# Fitting a nanobody to the acidic face of mL49

How do you grip a surface crowded with carboxylates? Aspartate and glutamate are comfortable in water, so a binder that covers them has to offer something in return, whether hydrogen bonds, opposite charges or close packing. That is the problem posed by this site on large ribosomal subunit protein mL49 from Choanephora cucurbitarum, where acidic residues lie among lysines, aromatic rings and exposed backbone.

The target sequence: MLRHIAQSTFQSTKRFYSTPAYTISRTTNKGLPVYSEYKNGNTRLLTIIRRIQGDSNALAKDLVNDFPEAVVQVKPTTKHVVIKGNHVNEIKEWLISKGF

The starting binder, a 113-residue nanobody: QVQLQESGGGLVQPGGSLRLSCAASGTDSRLYAMGWYRQAPGKERELVASIDSGGGTTYAESVEGRFTISRDNVKNTLYLQMNSLKPEDTAMYYCRDFRHDSWGQGTQVTVSS

The predicted pose of the binder on its target:
């Protein structure tokens, strides 16, 4: 089973080698749902991945495997994946490279 | 940090093959998630293939079945085997390290028709 190839631009039909433990739904504007957010009155910057279906902890594990210095947390209520610092661009490109 | 150097490009006839290499060096040159991109004149840079730290791969539809990404974690070298080359594969090919958000300088592939 082959995975679909990601491009630097959006691709809407991806195939994976197996059923992935998670998927990420793009927004209505076809963007990846990766955002920066300030905390504590703009003193802490976070990167947040939203619209995750399935196992958010598996996404967090894959992230740490490919970004071993990342500080990653899964929000228990929303299941969003939160990364310390501003990494929006590299996370978006990494998600594209995985077929999302 | 990391420095990336591509090699193996050149002029090849349609249907031919090339193997691109990307050597990583520097103080932190271990390979995690890596990718090959290409940019043809007048076009945007596009992802061609990627490989993650666990060996999972992706490919652009236009190259699937013809190109194979691989790496040697002992030599810290990323490869792209390019078979059945077509004129539309003509581009500058770039290696990318996602963790460092780093690029090589590129190697030219020209498929003459």
């Amino acid at each position: 089973m082959l995975r679909h190839i990601a491009q630097s631009t959006f691709q809407s039909t991806k195939r994976f080698y197996s059923t992935p433990a998670y998927t990420i739904s793009r927004t209505t504007n076809k963007g990846l749902p990766v955002y920066s957010e300030y905390k504590n009155g703009n003193t802490r910057l976070l990167t947040i991945i939203r619209r995750i279906q399935g196992d958010s902890n598996a996404l967090a594990k894959d992230l740490v495997n490919d970004f071993p210095e990342a500080v990653v947390q899964v929000k228990p209520t929303t299941k969003h994946v939160v990364i310390k610092g501003n990494h929006v661009n590299e996370i978006k490109e990494w998600l594209i490279s995985k077929g999302f | 940090q990391v420095q990336l150097q591509e090699s193996g490009g050149g002029l090849v006839q349609p249907g031919g093959s090339l193997r691109l290499s990307c050597a990583a060096s520097g103080t932190d040159s271990r390979l995690y998630a890596m990718g090959w991109y290409r940019q043809a004149p007048g076009k945007e840079r596009e992802l061609v293939a990627s490989i993650d730290s666990g060996g999972g791969t992706t490919y652009a539809e236009s190259v699937e079945g013809r190109f194979t990404i691989s790496r040697d974690n002992v030599k810290n070298t990323l490869y792209l085997q390019m078979n059945s080359l077509k004129p539309e594969d003509t581009a500058m090919y770039y290696c990318r390290d996602f963790r460092h958000d780093s690029w090589g300088q590129g190697t030219q592939v020209t498929v003459s028709s």

Numbering is sequential along each chain and follows no antibody scheme. All structures here are predicted, and the binding outcomes are computed from them rather than measured.

At the start, the binder's CDR1 loop rests on target D66 and P68. CDR2 meets target N65, D66, S97 and K98, while CDR3 covers target F67, P68, E93 and S97. Each mutant is made from the best design so far, which we call the template.

## Around target S97 and E90

Is T58N, in CDR2, expected to increase the binder's affinity? No, a large decrease is expected. Binder T58 hydrogen-bonds to the backbone of target S97 and lies against target K98. Asparagine is also polar but lacks threonine's methyl group. The mutant cannot be placed reliably on the target, so the cause of the drop is unclear.

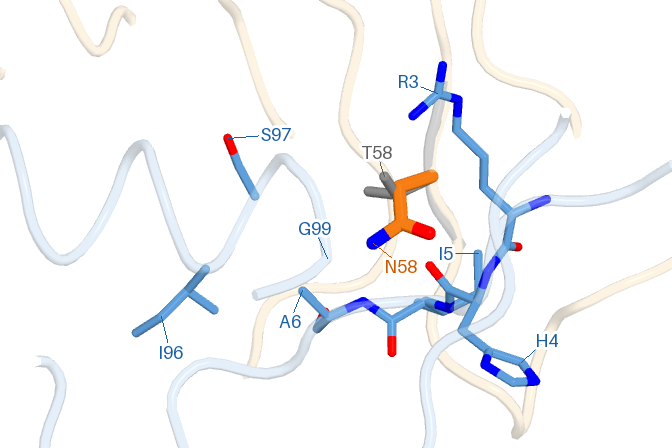
T58N laid onto the template's pose near target I96, S97 and G99, with the old side chain gray, the new one orange and target residues blue. Each close-up shows one of several predicted models, with close polar atoms joined by dashes; the description keeps to bonds found in a majority of the models.

Up, down or flat: predicted binding after T58N together with F98Y in CDR3? Up, and this pair becomes the template. Both positions keep their contacts, with binder Y98 against target E93 and S97, though the pose shifts and binder L47 leaves target S97. Since T58N alone fares badly, the added tyrosine hydroxyl makes the difference in this background, perhaps by suiting the polar surroundings.

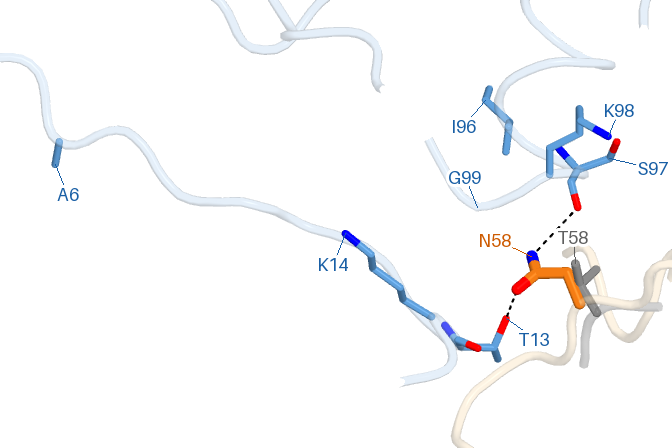
T58N with target K14, I96, S97 and K98.

Is the D101L mutant predicted to bind less or more avidly than the template? Much less avidly. Binder D101, in CDR3, has no consistent target partner in this template, yet leucine leaves the complex without a dependable pose. The contacts do not explain why.

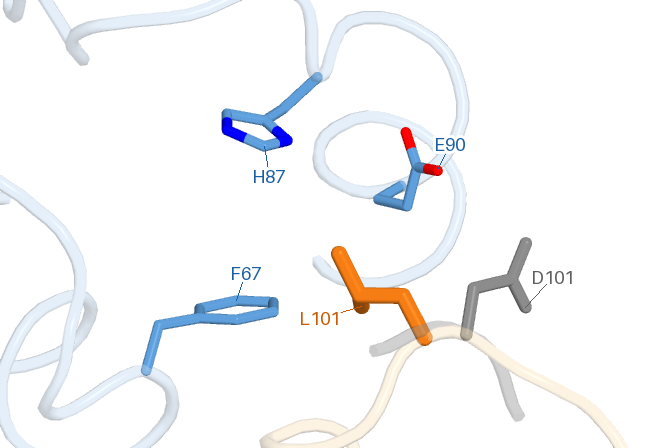
D101L with target F67, H87 and E90.

## The patch from target N65 to P68

In which direction does Y32N, in CDR1, push predicted binding? Sharply downward. The ring of binder Y32 rests on target D66 and P68. Asparagine offers much less surface, and no convincing arrangement emerges to show it gaining anything in exchange.

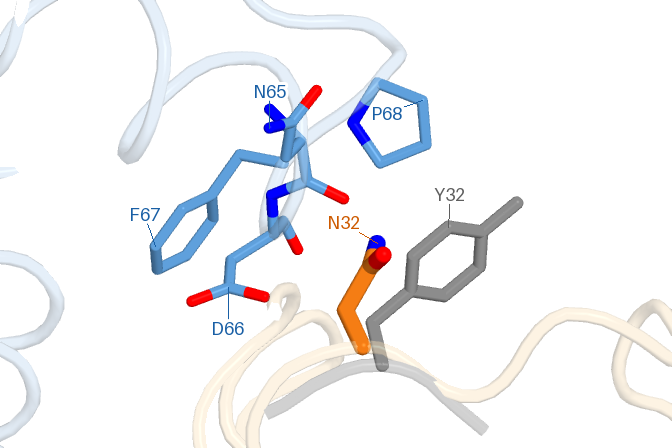
Y32N laid onto the template's pose, with target N65, D66, F67 and P68.

Should we expect Y32H to raise affinity? No, a steep fall is predicted. Histidine keeps a flat ring where tyrosine meets target D66 and P68, but a smaller, more polar one, and the binder's placement becomes uncertain. Aromatic character alone seems insufficient.

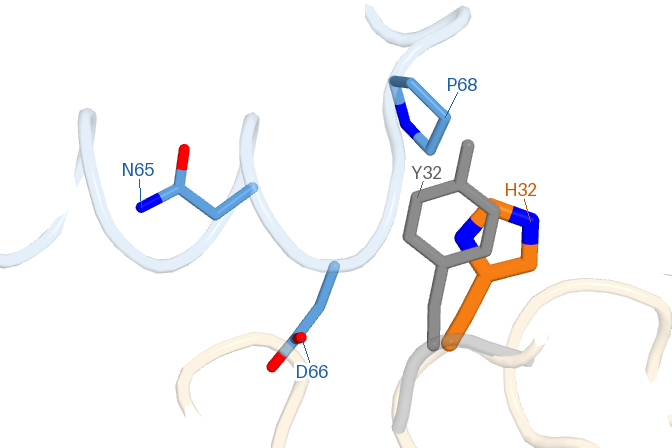
Y32H overlaid on the template's pose beside target N65, D66 and P68.

Does modelled binding go up, go down or stay flat after Y32M? Down, though less severely than with asparagine or histidine. Binder M32 still touches target P68 but loses D66. A flexible, nonpolar chain is a reasonable partner for proline, so the missing aspartate contact may be what costs it.

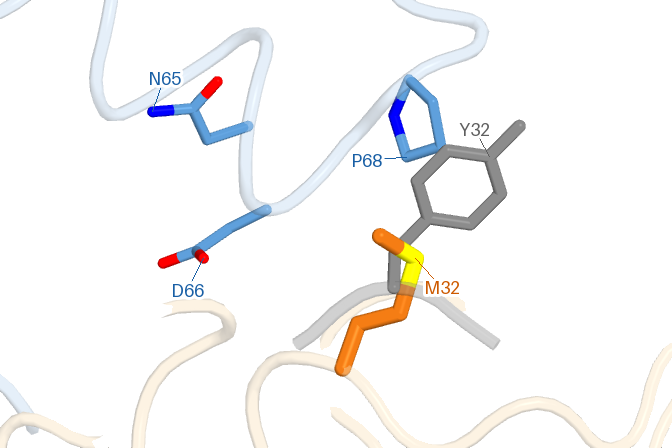
Y32M with target N65, D66 and P68.

Would the S53R mutant hold the target less or more tightly? Far less tightly, by prediction. Binder S53, in CDR2, hydrogen-bonds to the backbone of target N65 and uses both its side chain and backbone to bond with target D66. Arginine yields no trustworthy pose. Its charge looks attractive beside an aspartate, but its bulk probably prevents such a close approach.

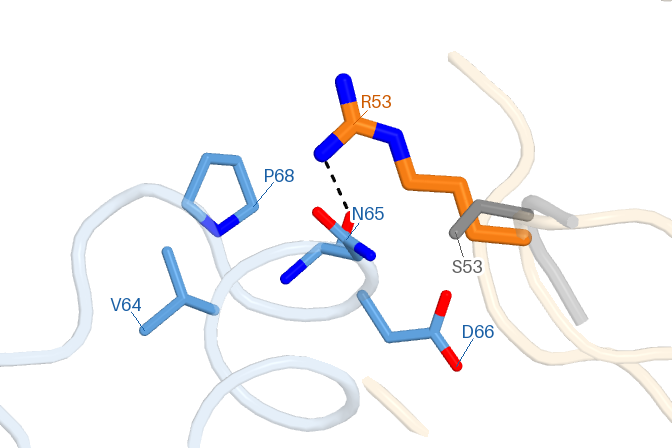
S53R with target V64, N65, D66 and P68.

Which way does Y32T move predicted binding? Upward, and it joins the template. Binder T32 gives up target P68 but stays against D66 and adds a hydrogen bond to its backbone. The pose shifts, bringing binder S53 against target N65. Given how asparagine, histidine and methionine fare, the likely advantage is a hydroxyl held at just the distance to reach that backbone.

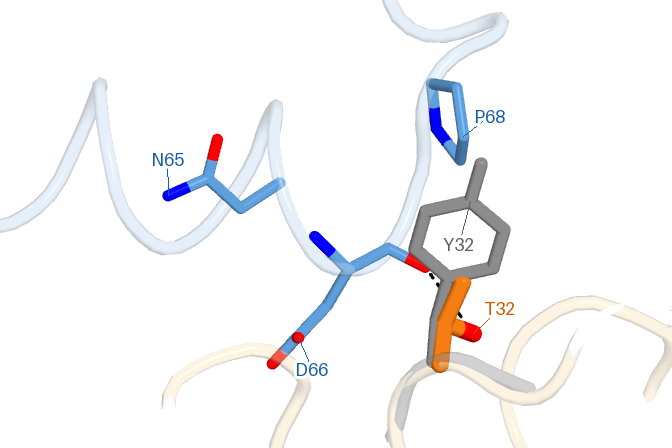
Y32T with target N65, D66 and P68.

## CDR3 and the target's glutamates

Is R96Y, in CDR3, expected to improve affinity? Yes, an increase is expected, and the mutation is carried forward. Binder R96 forms a salt bridge with target E93, whereas tyrosine lies against both E90 and E93. As the pose adjusts, binder Y37 gains a hydrogen bond to target E93, and binder Y98 gains packing against target E93 and W94. These gains plausibly outweigh losing the salt bridge and the packing of binder S53 and N58 against target N65 and K98, respectively.

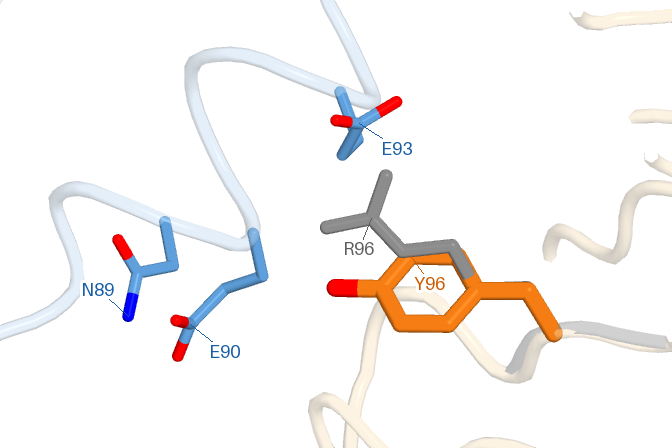
R96Y with the old binder laid onto the new pose, beside target N89, E90 and E93.

Up, down or flat: computed binding after R30N plus Y96F? Far down, with no reliable pose. The pair removes a salt bridge between binder R30, in CDR1, and target E69, along with the hydroxyl of the ring lying on target E90 and E93. Either loss could matter on an acidic surface.

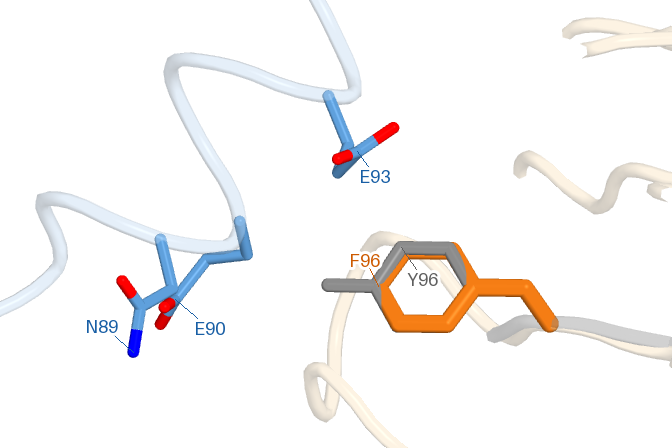
Y96F laid onto the template's pose, with target N89, E90 and E93.

Is a mutant carrying Y96F and Y98W predicted to bind less or more avidly? Much less avidly. Binder Y98 sits among target F67, E93, W94 and S97, where tryptophan may be too large. But binder position 96 loses its hydroxyl too, and the resulting geometry is uncertain, so neither mutation can be singled out.

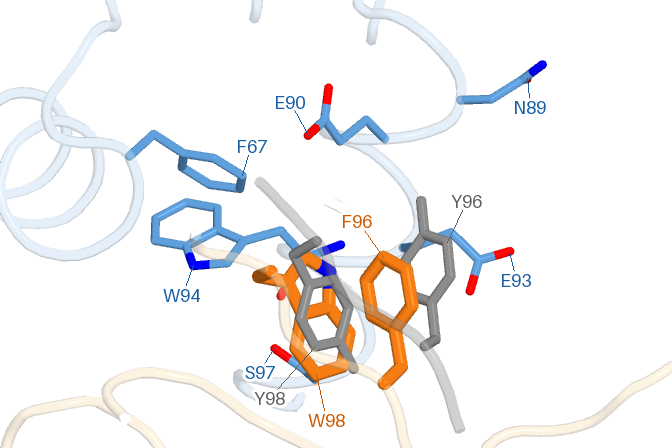
Y98W and Y96F with target F67, E90, E93, W94 and S97.

In which direction do Y96H and R99Y together push modelled binding? Steeply downward. Histidine shrinks the ring facing target E90 and E93. Tyrosine removes the charge of binder R99, which lies along target P68 and forms a salt bridge with E69. No clear pose emerges, and the two effects cannot be separated.

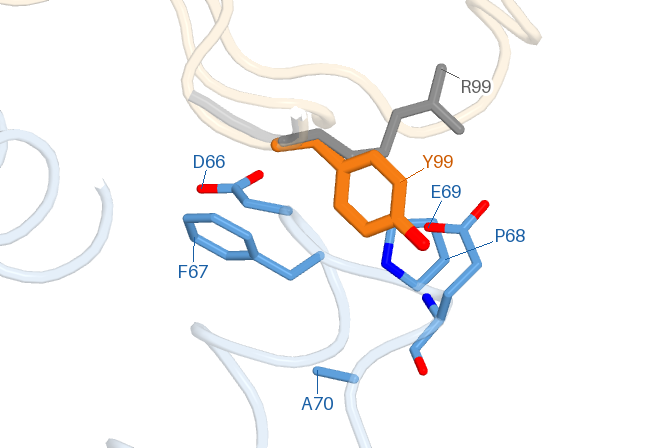
R99Y overlaid on the template's pose near target F67, P68 and E69.

Are R99K and D101R expected to increase affinity together? No, a large decrease is expected. On paper the charges look favorable: lysine stays positive near target E69, and arginine replaces binder D101, now close to the like charge of target E90. Yet the mutant finds no credible placement, suggesting that side-chain geometry or CDR3 shape matters beyond charge.

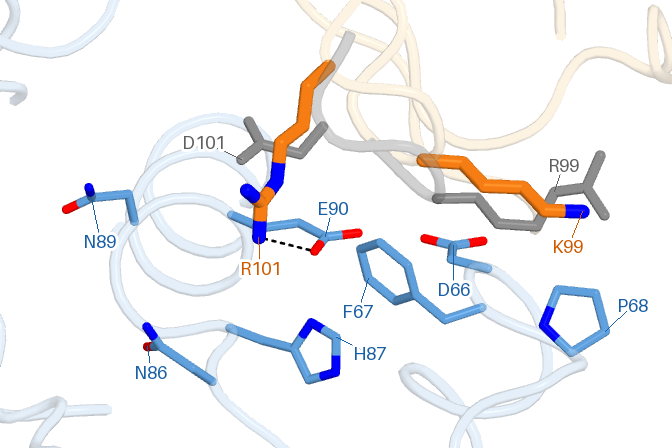
R99K and D101R with target F67, P68, H87 and E90.

## Around target D66, P68 and W94

Is predicted binding up, down or flat after A33H in CDR1? Down, by a wide margin. Binder A33 simply rests against target D66. Histidine hydrogen-bonds to target D66, W94 and S97 and presses against D66, W94 and K98, but binder T32 loses its bond to the target backbone. The ring may wedge the surfaces out of alignment, a reminder that more contacts need not mean a better fit.

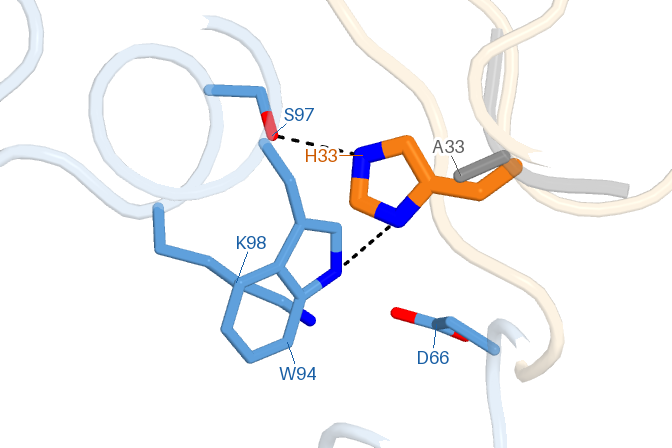
A33H with target D66, W94, S97 and K98.

Should the R99L mutant bind less or more tightly than the template? Far less tightly, the prediction says. Leucine could in principle cover target P68, but it cannot replace arginine's salt bridge to target E69, and the pose is unresolved. Together with the earlier pairs, this hints that arginine's reach and charged tip both count.

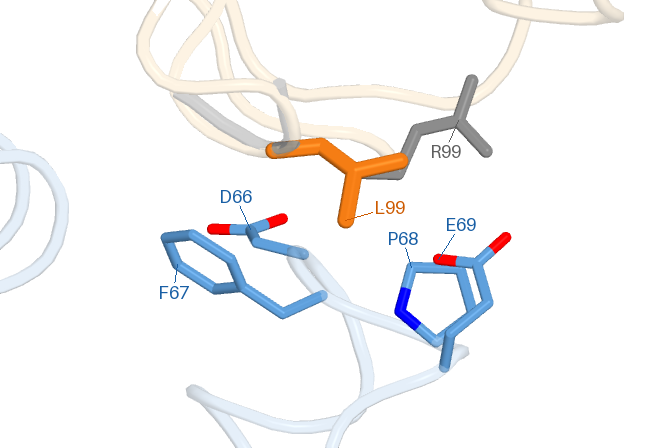
R99L laid onto the template's pose, with target D66, F67, P68 and E69.

## The CDR2 side of the interface

Where does N58H push predicted binding? Essentially nowhere, so the template keeps asparagine. Binder N58 by now touches target F10 and K14 and hydrogen-bonds to target S12 and the S97 backbone. Histidine, in a shifted pose, only leans on target S97. The contacts do not explain why so little changes.

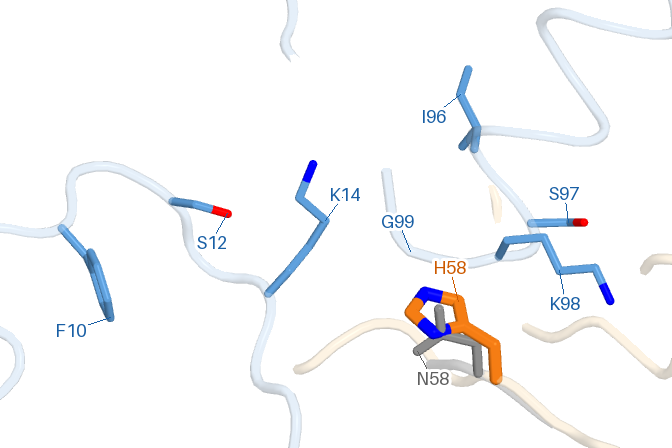
N58H with target F10, S12, K14 and S97.

Is D52E expected to strengthen binding? No, it is expected to weaken it greatly. Binder D52 forms a salt bridge with target K98. Glutamate keeps the charge and adds just one methylene, yet the binder can no longer be positioned with confidence. The extra length may misplace the carboxylate, perhaps toward target D66.

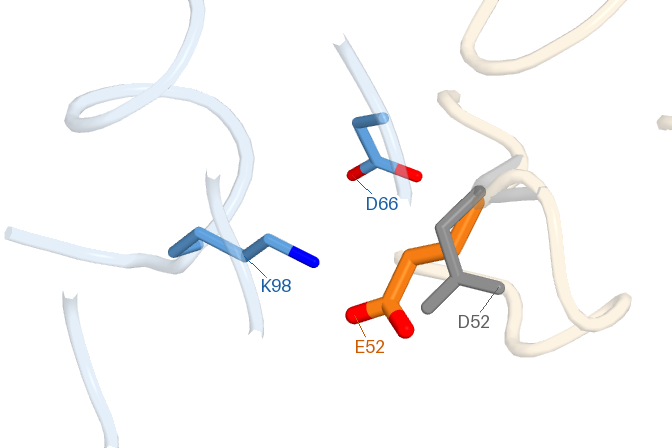
D52E overlaid on the template's pose beside target D66 and K98.

Up, down or flat: modelled binding after S53G? About flat, and serine stays in the template. Glycine loses the side-chain hydrogen bonds to target N65 and D66 but keeps the bond from its own backbone to D66. That close backbone approach may matter more than the hydroxyl.

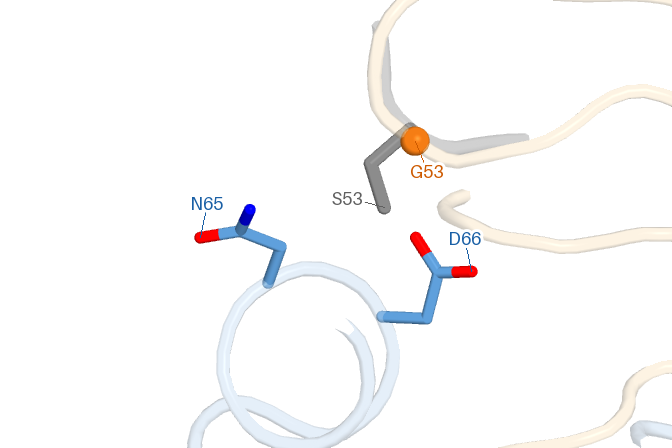
S53G with target N65 and D66.

Is the S53L mutant predicted to bind less or more avidly? Much less avidly, with no dependable pose. Leucine lacks serine's hydroxyl for bonding to target N65 and D66, but so does the tolerated glycine. Crowding is the likelier cause, and it fits the arginine result too.

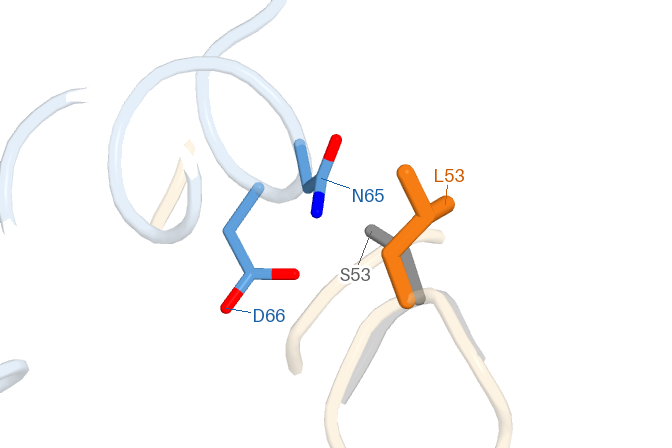
S53L laid onto the template's pose, with target N65 and D66.

## The interface as a whole

The best design carries Y32T, T58N, R96Y and F98Y. Its predicted binding is far better than the starting binder's, and its interface is modelled with confidence.

Its sequence: QVQLQESGGGLVQPGGSLRLSCAASGTDSRLTAMGWYRQAPGKERELVASIDSGGGTNYAESVEGRFTISRDNVKNTLYLQMNSLKPEDTAMYYCYDYRHDSWGQGTQVTVSS

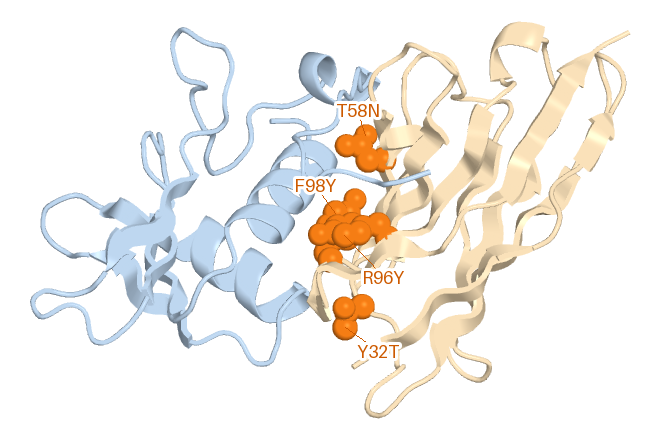
The whole final complex, with the target pale blue, the binder pale orange and side chains that differ from the start as orange spheres.

Around target D66, the predictions favor small binder residues that allow hydrogen bonds involving backbone: threonine at 32, alanine at 33, and serine or glycine at 53. Along the target helix bearing E90, E93, W94 and S97, they favor tyrosines at binder positions 96 and 98, supported by a hydrogen bond from binder Y37.

The favored design also pairs binder D52 with target K98, and binder R30 and R99 with target E69. Binder position 58 accepts asparagine or histidine in this setting. Framework residues, including binder R45, L47 and E61, meet the target's N-terminal stretch, though no mutant tests their contribution.

The predictions argue against bulk at binder positions 33 and 53, a longer acid at 52, and replacing R99 or D101. Moving away from the two CDR3 tyrosines also fares poorly, though only double mutants test this. Above all, they discourage choosing a side chain by charge alone: this acidic surface appears to want compact residues where the backbones come close, tyrosine rings against its helix, and charges with the reach to meet their partners.